Researcher: A phenylalanine sits among the helical residues of this site on the anti-sigma factor antagonist from Chlamydiaceae.

The target is: MSDIQKEEHGSTTIFHLHGKLDGISSPEVQENISQSLAAGSKNIILDCAHLDYMSSAGIRVLLQSYHQVGQHSGKIVLTTVPKTIEQTLYVTGFLSYFKIFNTVDEAIQTLNKDGD

The starting minibinder is: SIFDRVRELFRKIRGASEEEAEALYQEVKDLVKGAEGYTPEFREKVMELAAEADLSVSVMVTLRKVLEQ

Computed backbone of the complex, before any changes:
């Protein structure tokens, strides 16, 4: 059972996160992100529209992915971040690590423009 | 290394009662703020180590507050 759905848009991979990003779900999310980067993805979009909860394990995945994408000279961005998730990143001090867009389409347009 | 000592303290905090954790927060503060070359970047690395150690969000909020004193 997977809480993650994957789409590809050129060199950008979109992961749609659902439910919880916690100690149970985080290993699968991290593995999927790592595999996409190894397969040649430059940019990662994490769609948070249906993400209900994020624990410290989820924050760790975001930080690990941030650094891993940076090693590949790519970008990782978040979209449609619920207020509770945004607040969690804010109070822990990690919100500024990530660009946040209102929609997946907006993020794709920005990443494609930067890739030109 | 200082980061190894920080990781050890974080491991102890994760397993600690609230009372035990208070003393451990002070140990982290003393270790980190006593380090030569303390910078905002060094503090952020320490906070990343806290996330890597799976400390709870509330613990990370407390830790950031302690380090900013």
């Amino acid at each position: 059972m997977s809480d993650i759905q994957k789409e590809e848009h050129g060199s950008t991979t979109i992961f749609h996160l659902h439910g919880k990003l916690d100690g149970i779900s985080s290993p699968e999310v991290q593995e999927n992100i790592s595999q996409s980067l190894a397969a040649g993805s430059k940019n990662i979009i994490l769609d948070c529209a249906h993400l209900d909860y994020m624990s410290s394990a989820g924050i760790r995945v975001l930080l690990q992915s941030y650094h891993q994408v940076g090693q590949h000279s790519g970008k990782i961005v978040l979209t449609t971040v619920p207020k509770t998730i945004e607040q969690t990143l804010y109070v822990t001090g990690f919100l500024s690590y990530f660009k946040i867009f209102n929609t997946v389409d907006e993020a794709i347009q920005t990443l494609n423009k930067d890739g030109d | 290394s200082i980061f190894d000592r920080v990781r050890e303290l974080f491991r102890k905090i994760r397993g600690a009662s609230e009372e035990e954790a208070e003393a451990l927060y002070q140990e982290v503060k003393d270790l980190v703020k006593g380090a030569e070359g303390y910078t905002p970047e060094f503090r952020e690395k320490v906070m990343e180590l806290a996330a890597e150690a799976d400390l709870s969000v509330s613990v990370m909020v407390t830790l950031r507050k302690v380090l900013e004193q």

Modeller: Every structure here, and every gain, loss or lack of change, is a computational estimate rather than a measurement. Mutations are always in the binder, and each variant is built on and compared with the reference, the best design so far.

Researcher: What about aspartate in place of both Glu44 and Glu48, and proline in place of Arg64?

Modeller: Glu44 grazes the target. Glu48 hydrogen-bonds to target His67 and Tyr97, and Arg64 to the target's Thr92 backbone. The variant ranks far lower, with no reliable pose. Aspartate may fall short, and proline probably disrupts the binder's fourth helix.

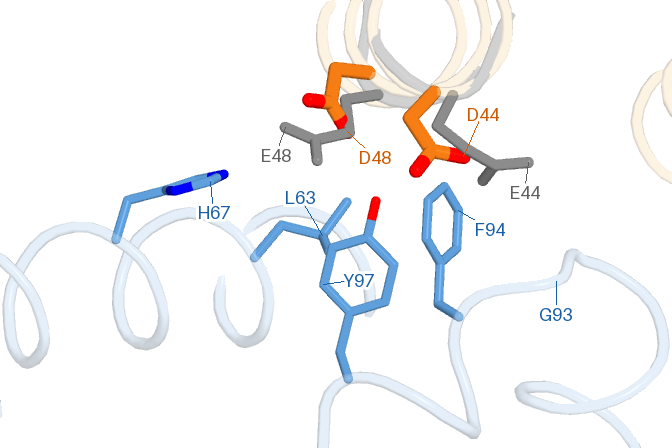
Aspartates 44 and 48, overlaid on the earlier pose near target His67 and Tyr97, with old side chains gray, new ones orange and target residues blue. Dashes in these pictures mark polar contacts in a single prediction; a bond that most other predictions lack is treated as absent in the text.

Researcher: And phenylalanine in place of Glu44, methionine in place of Glu48 and aspartate in place of Glu52?

Modeller: Glu52 brushes target Arg60, so of these only Glu48 is firmly engaged. Computed binding goes down. The placement is uncertain, but losing Glu48's hydrogen bonds is a plausible cause.

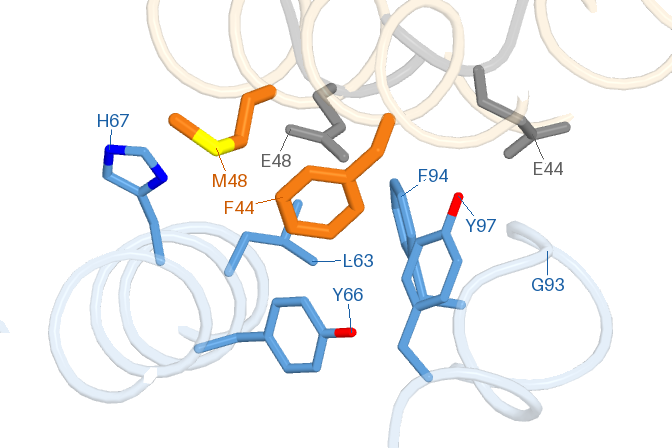
Binder Phe44 and Met48 near target His67, Phe94 and Tyr97.

Researcher: Aspartate in place of Glu44, with glycine in place of Val57?

Modeller: Val57 rests against target Thr88 and Thr92. This pair is expected to hurt badly, and no dependable pose emerges. Glycine removes the packing side chain and may loosen the helix.

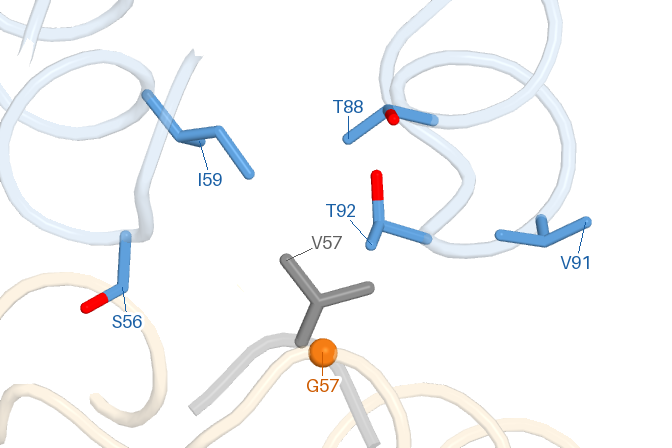
Glycine in place of Val57, near target Thr88 and Thr92.

Researcher: Glutamate in place of Asp30, glutamine in place of Ser58 and phenylalanine in place of Met60?

Modeller: Only Met60 has steady contacts, with target Ser56 and Thr92. The variant comes out behind in the prediction, its position unresolved. A rigid ring may fit poorly where methionine can bend.

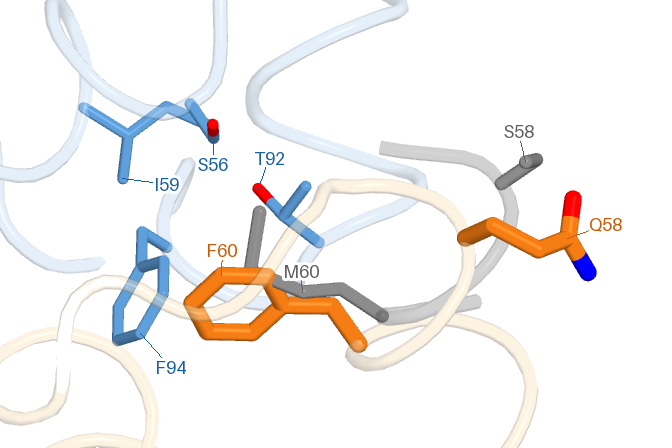
Binder Gln58 and Phe60, with target Ser56, Ile59 and Thr92.

Researcher: Serine in place of Ala35, and isoleucine in place of Val57?

Modeller: Ala35 lies in a loop off the interface, while Val57 meets the two target threonines. The modelled interface improves, making this the reference. Ile57 packs against target Ser55, Ser56, Ile59 and Thr92, and binder Arg64 switches its hydrogen bonding to the backbone of target Tyr90 and Val91. Isoleucine's extra carbon probably fills spare room, though neither mutation is tested alone.

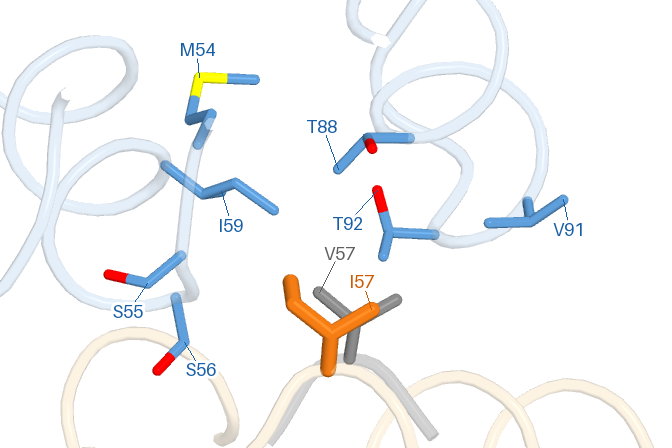
Isoleucine in place of Val57, near target Ser55, Ser56, Ile59 and Thr92.

Researcher: How about valine in place of Ala51 and glutamine in place of Asp54?

Modeller: Ala51 scarcely reaches the target, and Asp54 forms a salt bridge with its Arg60. Computed binding goes up, and both mutations are kept. Val51 nestles against target Ile59, Arg60, Leu63 and Phe94, and this largely hydrophobic packing may outweigh the lost salt bridge.

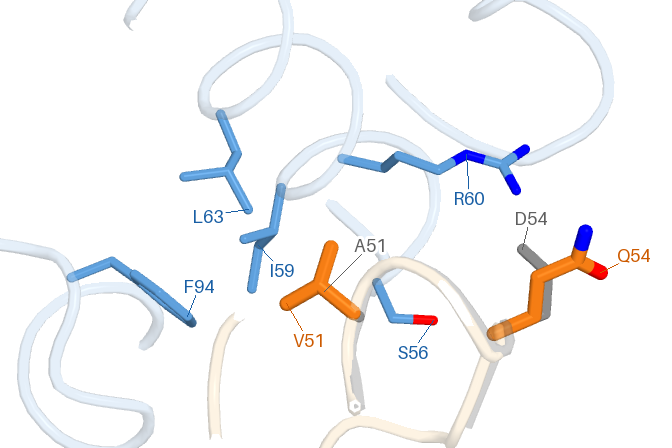
Binder Val51 and Gln54, with target Ile59, Arg60, Leu63 and Phe94.

Researcher: Aspartate in place of Gln54, tyrosine in place of Met60 and lysine in place of Arg64?

Modeller: Gln54 skims the surface, Met60 meets target Ser56 and Thr92, and Arg64 bonds to the target backbone. The modelled interface deteriorates sharply. Tyr60 adds contact with target Ile59, but Asp54 forms no salt bridge, Lys64 lacks arginine's hydrogen bonds, and binder Leu55 loses its backbone bond to target Ser56. The bulky ring may push the partners apart.

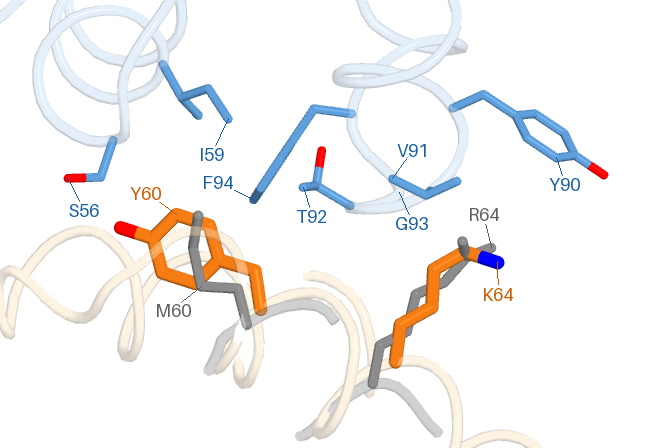
Binder Tyr60 and Lys64, with target Ile59, Tyr90, Val91 and Thr92.

Researcher: Asparagine in place of both Ile57 and Met60, with tryptophan in place of Val61?

Modeller: Ile57 and Met60 share target Thr92, and Val61 touches target Val91. Computed binding drops steeply, leaving no trustworthy pose. Two polar groups and a large ring probably spoil this helix's hydrophobic face.

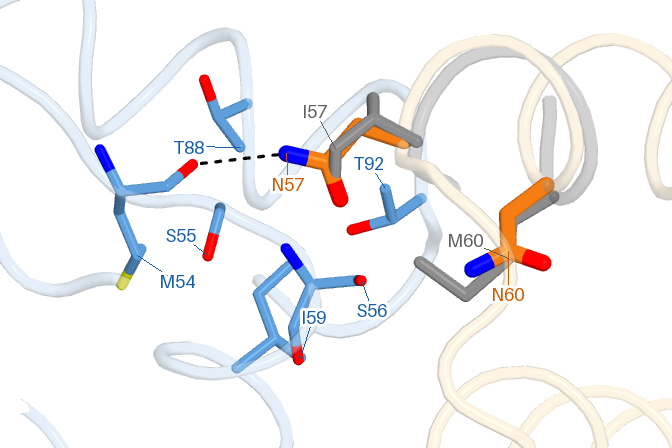
Binder Asn57 and Asn60, with target Ser56, Ile59 and Thr92.

Researcher: Tryptophan in place of Gln54, and isoleucine in place of Val61?

Modeller: Gln54 lightly touches target Ser56 and Arg60, and Val61 sits on target Val91. The variant ranks lower. Trp54 lies against that arginine and Ile61 keeps the valine contact, so the contacts don't explain the loss.

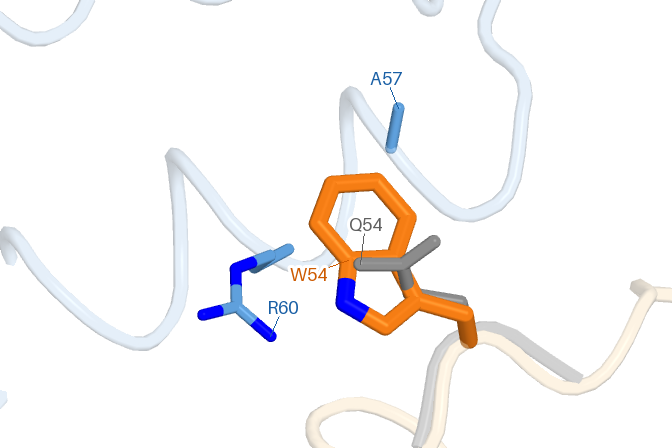
Tryptophan in place of Gln54, beside target Ala57 and Arg60.

Researcher: Leucine in place of Val51, and tyrosine in place of Ile57?

Modeller: Both existing residues pack around target Ile59. The variant falls far behind in the prediction and cannot be placed with confidence. One or both replacements may be too large for the space.

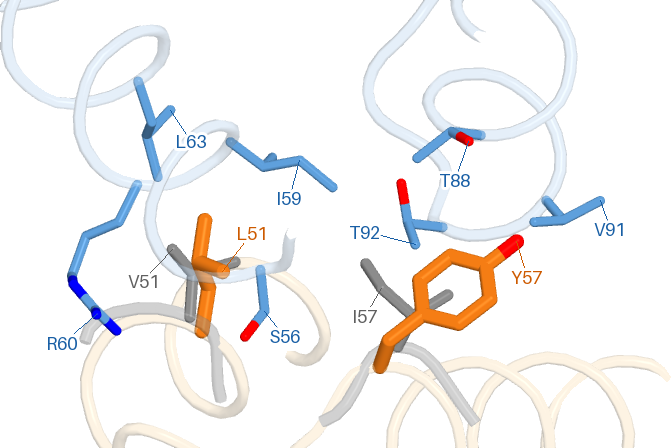
Binder Leu51 and Tyr57, with target Ile59, Leu63 and Thr92.

Researcher: Arginine in place of Lys45, proline in place of Ser58 and leucine in place of Glu68?

Modeller: None of those residues touches the target steadily. The variant ranks higher and becomes the reference. The new residues make no steady contact either. Binder Met47 regains packing with target Phe94, while binder Arg64 trades its hydrogen bonds for packing against target Thr92. Proline might steady the start of the fourth helix, but the contacts offer no clear explanation.

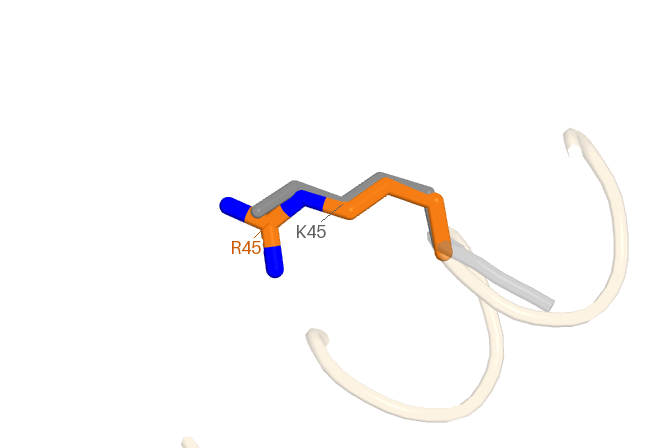
Arginine in place of Lys45, with no target residue close enough to draw.

Researcher: Valine in place of Glu48, glutamine in place of the binder's Ser56 and serine in place of Arg64?

Modeller: Glu48 bonds to target His67 and Tyr97, the serine makes only glancing contact, and Arg64 covers target Thr92 and Gly93. The modelled interface deteriorates greatly. Val48 retains only target Phe94, Gln56 has no steady partner, and Ser64 hardly reaches the target. Shortening positions 48 and 64 is the likely cost.

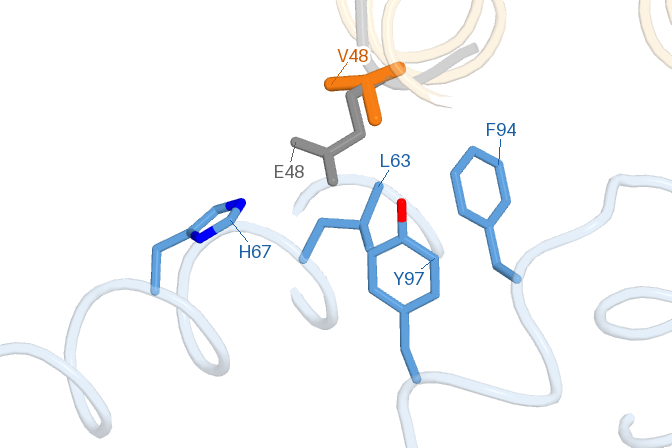
Valine in place of Glu48, near target His67, Phe94 and Tyr97.

Researcher: Aspartate in place of Gln54, with leucine in place of Met60?

Modeller: Gln54 just grazes target Arg60, and Met60 lies against target Ser56 and Thr92. The pair comes out ahead in the prediction and is carried forward. Asp54 restores the salt bridge, while Leu60 keeps the threonine contact. Aspartate makes no such bridge alongside binder Tyr60 and Lys64, so its value probably depends on its neighbours.

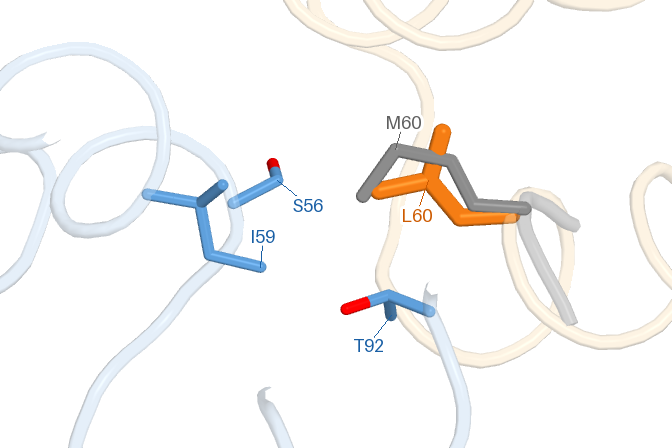
Leucine in place of Met60, near target Ser56, Ile59 and Thr92.

Researcher: Glutamate in place of Asp30, and alanine in place of Val32?

Modeller: Both sit in the second helix, without steady target contact. Together the mutations are expected to hurt. They stay off the interface, and binder Glu48 even gains contact with target Leu63, so the cause is unclear. Alanine might weaken the binder's own packing.

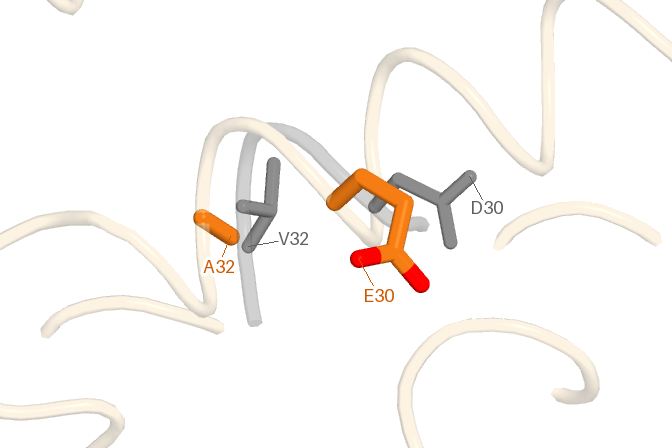
Binder Glu30 and Ala32, with no target residue near enough to show.

Researcher: Isoleucine in place of Leu55, and methionine in place of Arg64?

Modeller: Leu55's backbone bonds to target Ser56, and Arg64 rests on target Thr92 and Gly93. Computed binding goes down. Ile55 keeps the bond and Met64 meets target Val91 and Thr92, but the binder shifts. Its Glu44 now bonds to target His67, which may not make up for Glu48 losing both hydrogen bonds.

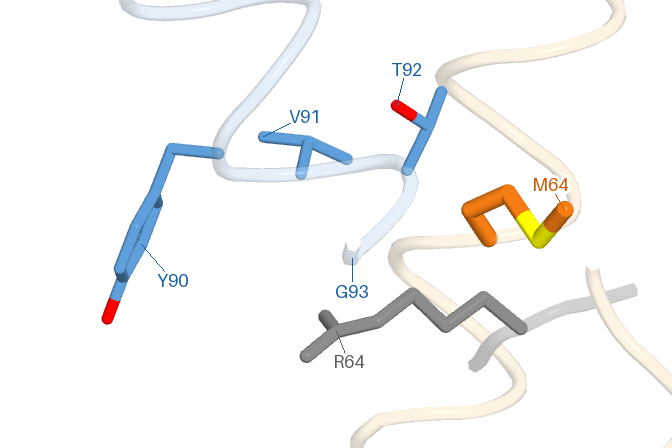
Methionine in place of Arg64, near target Val91, Thr92 and Gly93.

Researcher: Asparagine in place of Leu60, again with methionine in place of Arg64?

Modeller: Both existing residues press against target Thr92. This variant ranks much lower. The replacements make only faint contact, and binder Ile57 slips from target Thr92 to Thr88. Uncovering Thr92 probably outweighs a new hydrogen bond from binder Asp54 to target Ser56.

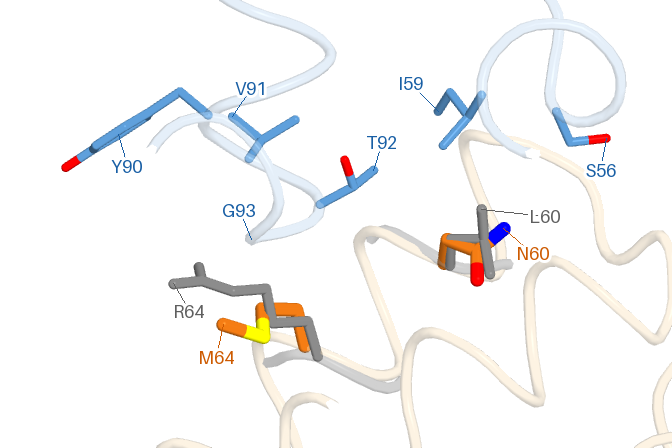
Binder Asn60 and Met64, with target Ser56, Val91 and Thr92.

Researcher: Asparagine in place of Glu48, and glutamine in place of Leu55?

Modeller: Glu48 engages target His67, Phe94 and Tyr97, while Leu55 supplies its backbone bond. The pair is expected to hurt severely. Gln55 preserves that bond, but Asn48 keeps only a hydrogen bond to target Tyr97, which binder Glu44 also reaches. A shorter, neutral side chain seems a poor substitute for glutamate, though losing leucine may matter too.

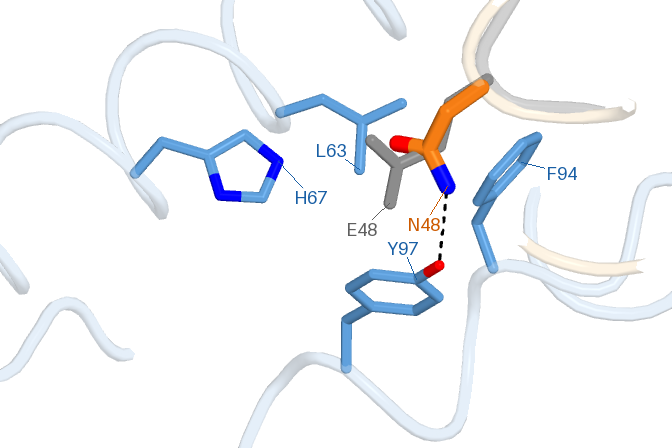
Asparagine in place of Glu48, near target His67, Phe94 and Tyr97.

Researcher: Which design is best overall?

Modeller: The one carrying Ser35, Arg45, Val51, Ile57, Pro58, Leu60 and Leu68, with Asp54 restored. It ranks far higher than the start, with a confidently predicted interface.

Its sequence is: SIFDRVRELFRKIRGASEEEAEALYQEVKDLVKGSEGYTPEFRERVMELAVEADLSIPVLVTLRKVLLQ

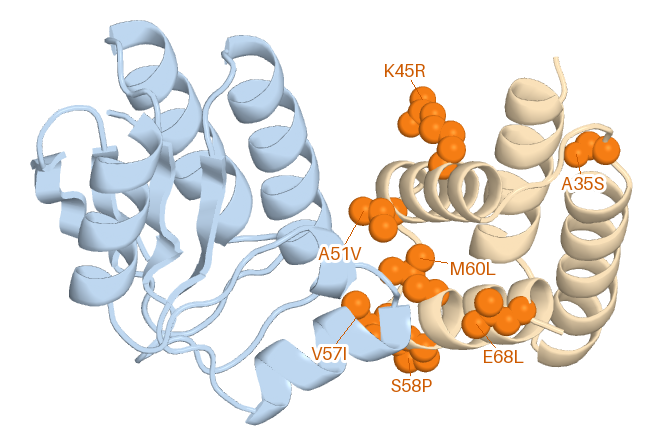
The final complex, with the target pale blue, the binder pale orange and side chains that differ from the start as orange spheres.

Researcher: So what does this target want from a binder?

Modeller: The predictions favor a centre of moderately sized hydrophobic side chains: Val51 against target Ile59, Leu63 and Phe94, Ile57 and Leu60 on target Thr92, Met47 on target Phe94, and Val61 on target Val91. Around it, they favor Glu48 bonding to target His67 and Tyr97, Asp54 pairing with target Arg60, Leu55's backbone meeting target Ser56, and a long Arg64 across target Thr92 and Gly93.

They disfavor replacing binder Glu48 or Arg64, putting aromatic rings or asparagine at 57 or 60, and putting glycine at 57. Because the mutations come in groups, each single-position preference remains an inference.